Biochemist: The target is a Cellulomonas protein containing a polymerase nucleotidyl transferase domain.

Target sequence: MIHVDERQHRALVELCARYGFARLEVFGSVARDEDRADSDIDVLYDLLPGRHVTWEIVDAAEEMSEILGRPVDLVSRRAVHPLLRERIETEAQALYAA

Starting minibinder, 82 residues: NFLKFFSATSENGEKFIELFESNPEMAEAFERLIERKDLDDTEKTFIFMKVISDYLSGEIEFEDLYSYALLYIKYYRSLKRQ

Folding the sequences together gives this model.
């Protein structure tokens, strides 16, 4: 389980407001407590209605990595392959909700 | 460079190159994927061709291309076993 202190949480709230993220969830090895100290954090995002993110998602992931102190792979929920969907949804853990 | 893997005569390969040339921000983002060590260049080439095919067929949206490719790279071997 990833733990986020109050300062990190406030920074995440501000970042999500700027990019229009409605929800962030951690999945993958970090969500399963199988990660190593240097493992990437896999994060799903949903967007607020009417918001769009394309290539600036790379910048958002870099900013989120600086907030959390570890590399972040930031992934749109819409892009989850059907064969992975149940696996990822079963393990996903909330990190932020608007 | 990585784009030469898509310079074959296939119509999808040409459309992929056109997308990169028309969208410098896309090219910059996909360079990050090319640099990843999760898979070798042959495996990534297969994935990028699949991603573009899915985009052109309307199965995924333009704005989700990066996320789709990234997730496919990270879970390729899991998906391949299916």
């Amino acid at each position: 389980m990833i733990h986020v202190d109050e300062r990190q949480h406030r920074a995440l709230v501000e970042l999500c407001a700027r990019y229009g993220f409605a929800r962030l969830e951690v999945f993958g090895s970090v969500a399963r407590d199988e990660d190593r100290a240097d493992s990437d954090i896999d994060v799903l995002y949903d967007l607020l209605p009417g918001r769009h993110v394309t290539w600036e998602i790379v910048d958002a992931a870099e900013e989120m990595s600086e907030i959390l102190g570890r590399p972040v792979d930031l992934v749109s929920r819409r892009a989850v392959h059907p064969l992975l969907r149940e696996r990822i949804e079963t393990e996903a853990q909330a990190l932020y909700a608007a | 460079n990585f784009l030469k893997f898509f310079s074959a005569t296939s119509e999808n390969g040409e459309k992929f190159i056109e997308l990169f040339e028309s969208n410098p921000e896309m090219a910059e983002a996909f360079e990050r994927l090319i640099e990843r060590k999760d898979l070798d260049d042959t495996e990534k080439t297969f994935i990028f061709m699949k991603v573009i095919s899915d985009y052109l067929s309307g199965e995924i949206e333009f704005e989700d291309l990066y996320s789709y490719a990234l997730l496919y790279i990270k879970y390729y071997r899991s998906l391949k076993r299916q």

Where is the site?

Structural biologist: It includes the target's helical residues W55 and V58, a strand carrying D73, V75 and S76, and nearby D40 and R78. Binder helices 3 and 5 face it. All structures and outcomes here are computed predictions rather than measurements.

Biochemist: The first round makes E28D, F62E and S78A. Is that an improvement or a regression in binding?

Structural biologist: A predicted improvement, and it becomes the running best. On helix 5, binder E62 keeps phenylalanine's contact with target W55, adds a hydrogen bond to it and touches T54. Binder D28 and A78 make no lasting contact. Elsewhere, binder R32 gains a salt bridge to target D59, and binder K37 to target D40 and D73. No single mutation can be credited.

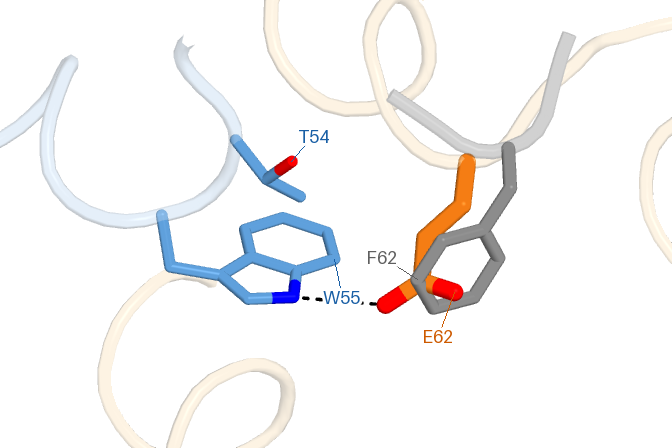
F62E beside target T54 and W55, with the old side chain gray, the new one orange and target residues blue. Each close-up shows one of several predicted models, with close polar atoms joined by dashes; the description keeps to bonds found in a majority of the models.

Biochemist: Do R36I, K37L and K74L together improve on the running best?

Structural biologist: No, predicted binding takes a large step backward. Binder R36 and K37 on helix 3 pair with target D40 and D73, and binder K74 on helix 5 with target D42 and D73. Hydrophobic replacements lose those salt bridges, probably leaving the acidic patch without partners.

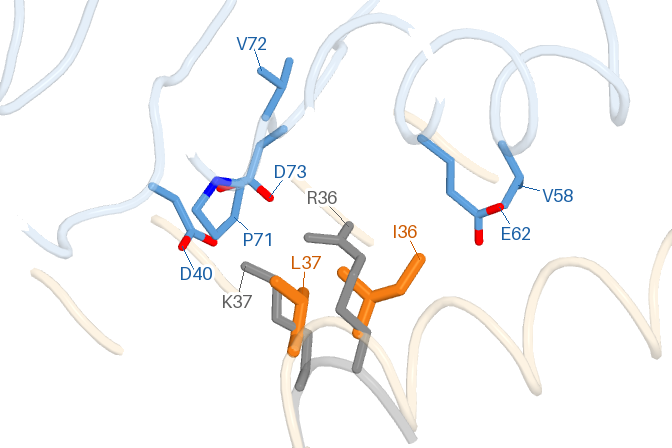
R36I and K37L near target D40, V58, E62 and D73.

Biochemist: Should S67V be avoided?

Structural biologist: Yes, modelled binding drops sharply. Binder S67 on helix 5 hydrogen-bonds to the backbone of target S76. Valine still touches target V75 but has no hydroxyl for that bond, and its branching may crowd the strand.

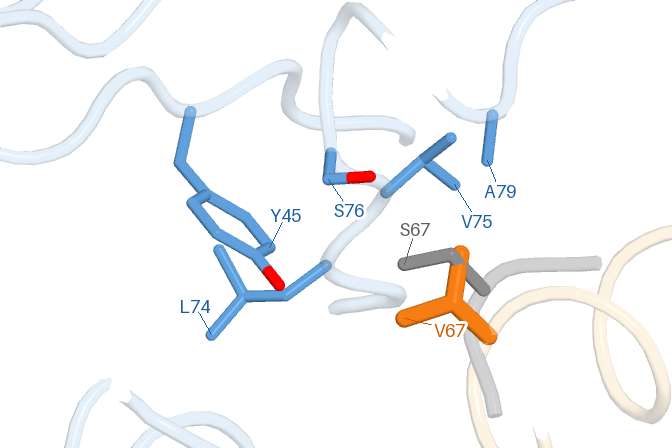
S67V beside target V75, S76 and A79.

Biochemist: Should I expect E63D to leave binding intact, or change it?

Structural biologist: Expect it to stay intact; the running best is unchanged. Binder E63 on helix 5 hydrogen-bonds to target H52 and the V53 backbone, and pairs with R78. The shorter aspartate bonds to target H52 and T54, which may compensate for the lost contacts.

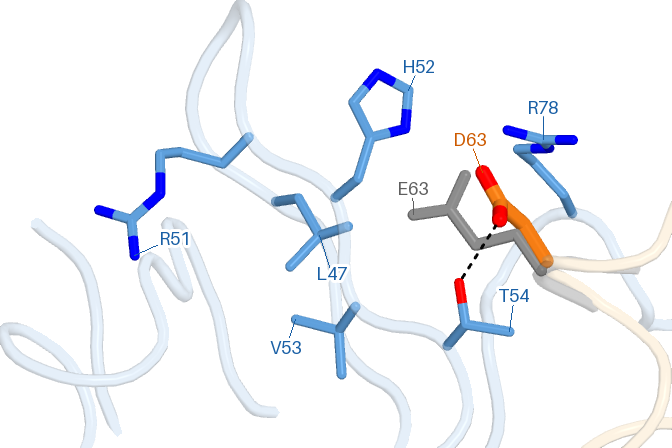
E63D among target H52, V53, T54 and R78.

Biochemist: Is M26V with R36W and E63L an improvement or a regression?

Structural biologist: A large predicted regression. Binder V26 on helix 3 still touches target W55. Binder W36 trades its salt bridges for contact with target A61, P71 and V72, while binder L63 trades its polar bonds for contact with target T54. The new packing apparently cannot compensate, though the blame can't be divided.

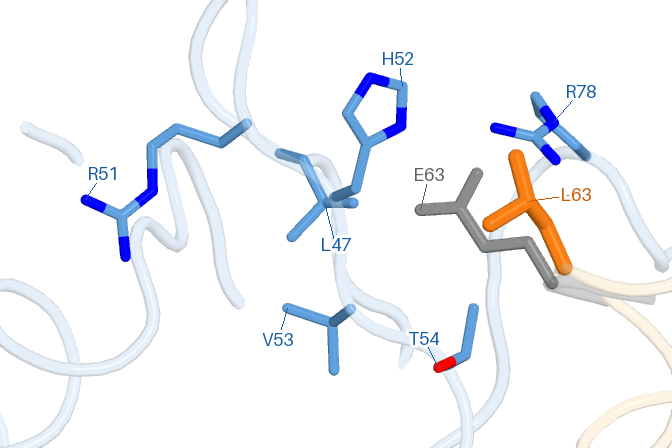
E63L near target H52, T54 and R78.

Biochemist: Is restoring the binder's phenylalanine with E62F an improvement?

Structural biologist: No, it's predicted to be on par, so the glutamate stays. Phenylalanine rests against target W55 without the hydrogen bond or the T54 contact. That suggests F62E alone doesn't explain the first round's gain.

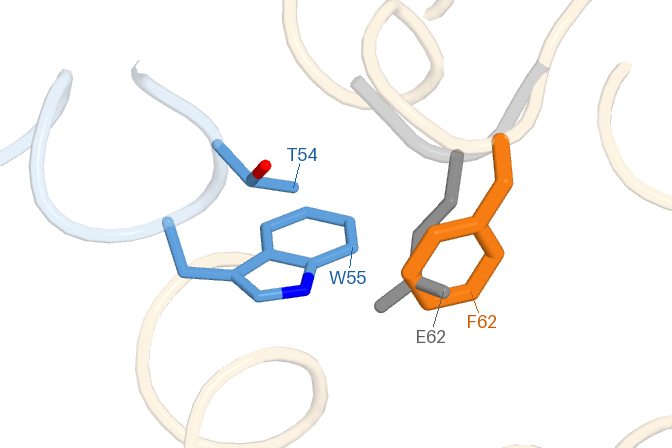
E62F beside target T54 and W55.

Biochemist: Should I avoid M26N?

Structural biologist: Yes, computed binding falls steeply. Asparagine keeps methionine's contact with target W55 and even adds a hydrogen bond, but binder E25 and E62 lose their hold on that ring. A long, nonpolar side chain probably supports this cluster better.

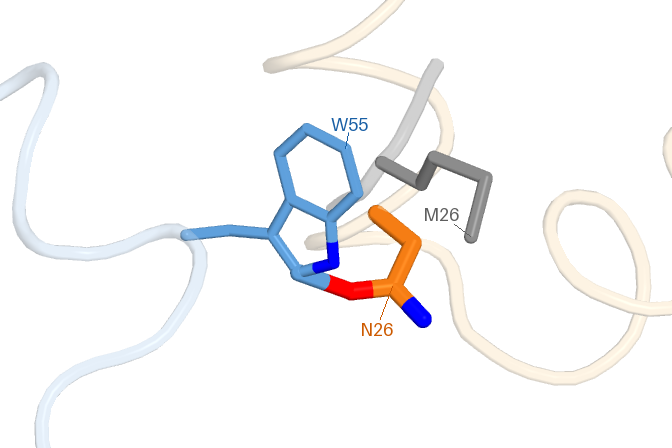
M26N beside target W55.

Biochemist: Would E62F, Y68Q and A78S together change binding?

Structural biologist: They leave predicted binding about the same and aren't carried forward. Binder Y68 on helix 5 only grazes target A79, whereas glutamine hydrogen-bonds to its backbone. That may offset the lost hydrogen bond to target W55 and binder E63's lost salt bridge to target R78. Binder S78 makes no stable contact.

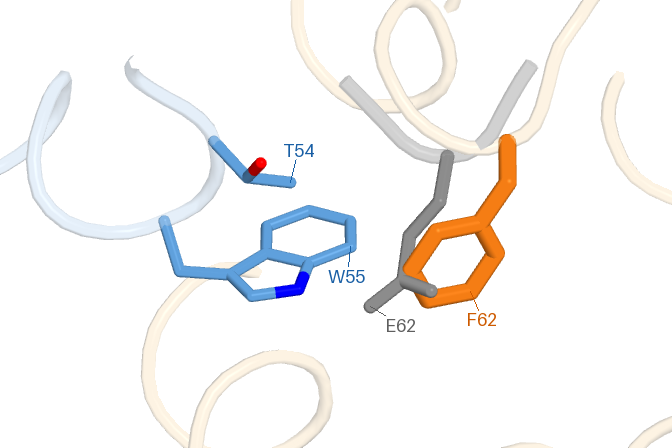
E62F with target T54 and W55.

Biochemist: Is L71K an improvement or a regression?

Structural biologist: A severe regression in the prediction. Binder L71 on helix 5 nestles against target V75, A79 and V80. Lysine makes only a hydrogen bond to the target's A79 backbone, and its charge probably suits this nonpolar patch poorly.

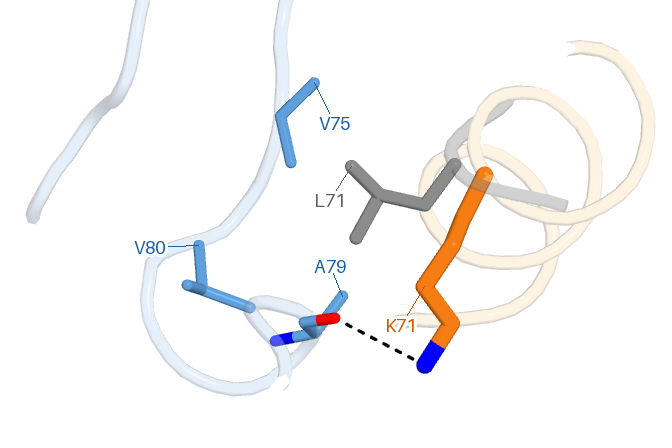
L71K among target V75, A79 and V80.

Biochemist: Does combining F30L, D64Q and L65Q improve on the running best?

Structural biologist: No, it's a predicted step backward. Binder positions 30 on helix 3 and 65 on helix 5 still touch target W55, but one is now smaller and the other polar. Binder Q64 swaps aspartate's salt bridge with target R78 for a hydrogen bond to its backbone, while binder E61 picks up a bridge to that arginine. Any of these mutations could be responsible.

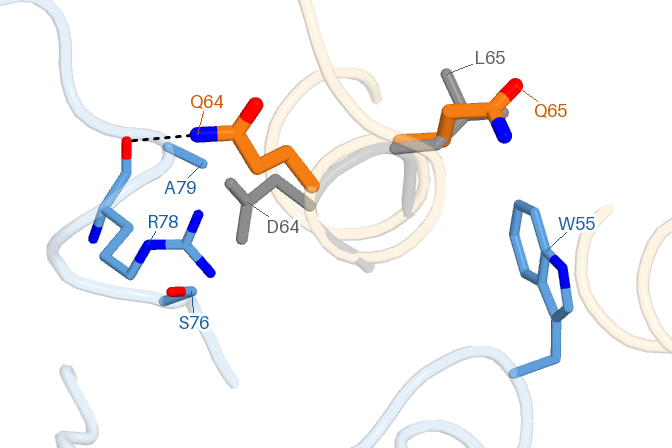
D64Q and L65Q near target W55, R78 and A79.

Biochemist: Should the combination of F30K, R36N and K37A be avoided?

Structural biologist: Yes, predicted binding is far worse. The binder can't be placed reliably, so its new contacts are unknown. Removing an aromatic partner of target W55 along with the charges facing target D40 and D73 is a plausible cause.

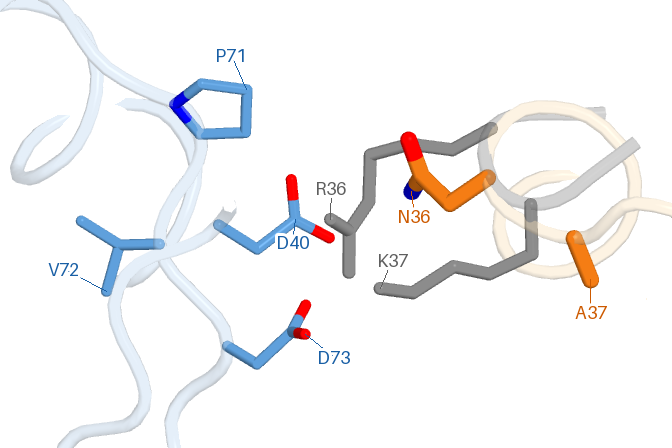
R36N and K37A with target D40 and D73.

Biochemist: Should I expect E63K to change binding?

Structural biologist: Expect it to remain intact, with E63 kept in the running best. Lysine loses glutamate's hydrogen bonds and salt bridge, and lies against target R78 despite their like charges. The contacts don't explain this tolerance.

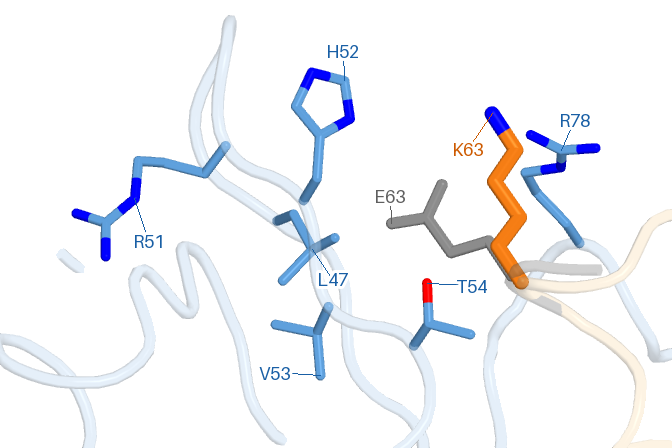
E63K near target H52, V53 and R78.

Biochemist: Is E25W a gain or a loss for binding?

Structural biologist: A large predicted loss. Either residue touches target W55 from helix 3. With tryptophan, however, binder F30 leaves that ring, and binder R32 and K37 lose bridges to target D59 and D40, respectively. The bulk seems to shift the binder, and new helix 5 contacts with target F27, H81 and L83 don't make up for it.

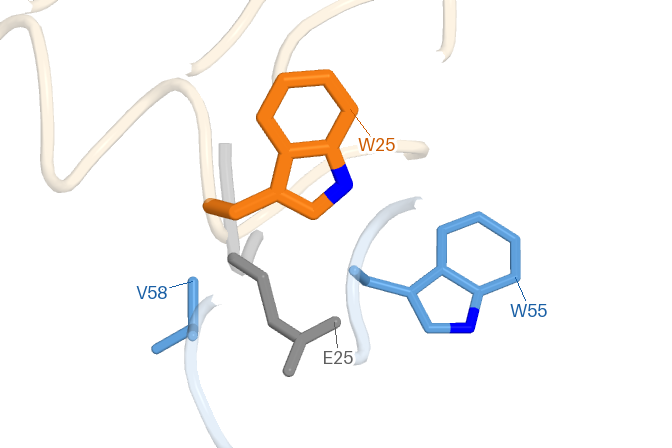
E25W near target W55 and V58, with the old binder laid onto the new pose.

Biochemist: Is L70F an improvement over the running best?

Structural biologist: No, the prediction is much worse. Binder L70 on helix 5 touches target D73, and phenylalanine also reaches D42 and V75. But binder Y66 loses its packing against target W55, and binder K74 against target D42, so the ring may be too large here.

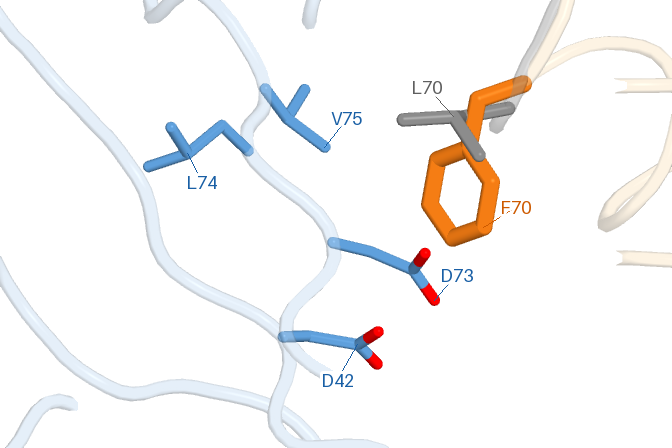
L70F beside target D42, D73 and V75.

Biochemist: Should I steer clear of K15E with R32E and K37E?

Structural biologist: Yes, modelled binding drops heavily. Binder E32 on helix 3 loses arginine's bridges to target D59 and E62, and binder E37 brings negative charge up to target D40 and D73, where repulsion is likely. Binder position 15 on helix 2 has no lasting contact either way.

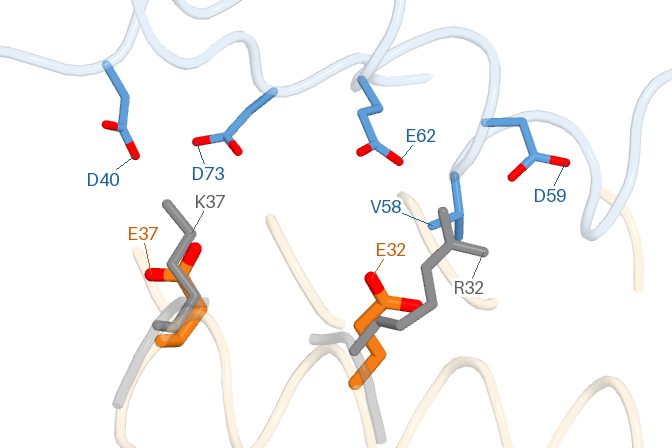
R32E and K37E near target D40, D59, E62 and D73.

Biochemist: Would M26G leave binding intact, or change it?

Structural biologist: It changes predicted binding for the worse. Glycine hardly reaches target W55, and salt bridges to target D59 and D40 disappear. Binder F20 now touches the ring, perhaps partly replacing methionine, which could explain why this costs less than asparagine.

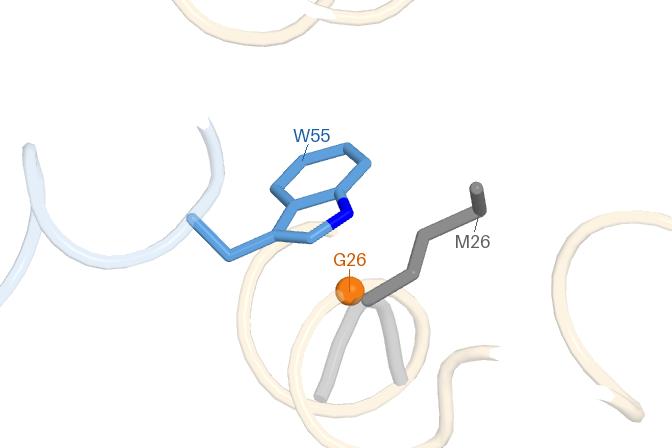
M26G beside target W55.

Biochemist: Is L65M an improvement or a regression?

Structural biologist: A predicted improvement, and it becomes the running best. Like leucine, methionine lies against target W55, and binder L70 gains contact with target V75. The flexible, unbranched chain may fit the ring better, though the contacts alone don't establish that.

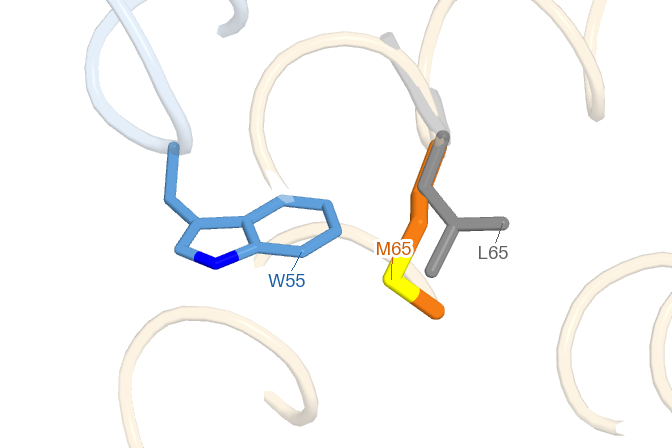
L65M beside target W55.

Biochemist: Which design is best overall?

Structural biologist: The one carrying E28D, F62E, L65M and S78A. It is predicted to bind better than the start, with a confidently modelled interface.

Final sequence: NFLKFFSATSENGEKFIELFESNPEMADAFERLIERKDLDDTEKTFIFMKVISDYLSGEIEEEDMYSYALLYIKYYRALKRQ

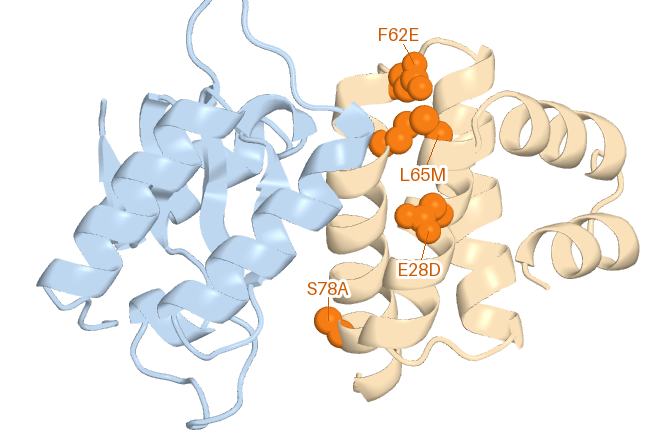
The final complex, with the target pale blue, the binder pale orange and side chains that differ from the start as orange spheres.

Biochemist: What does this target want from a binder?

Structural biologist: The predictions favor a largely nonpolar cradle around target W55, built from binder M26, F30, M65 and Y66. They also favor positive charges at binder positions 32, 36, 37 and 74, facing the target's acidic residues, although that evidence comes from combined mutations. Around target V75 and S76, they favor a small hydrogen-bonding serine at binder position 67 and leucines at 70 and 71.

Binder positions 62 and 63 are more forgiving: the former accepts glutamate or phenylalanine, the latter glutamate, aspartate or lysine. On the binder, the predictions argue against stripping or reversing the positive charges, putting asparagine or glycine at 26, valine at 67 or lysine at 71, and adding bulky rings at 25 or 70.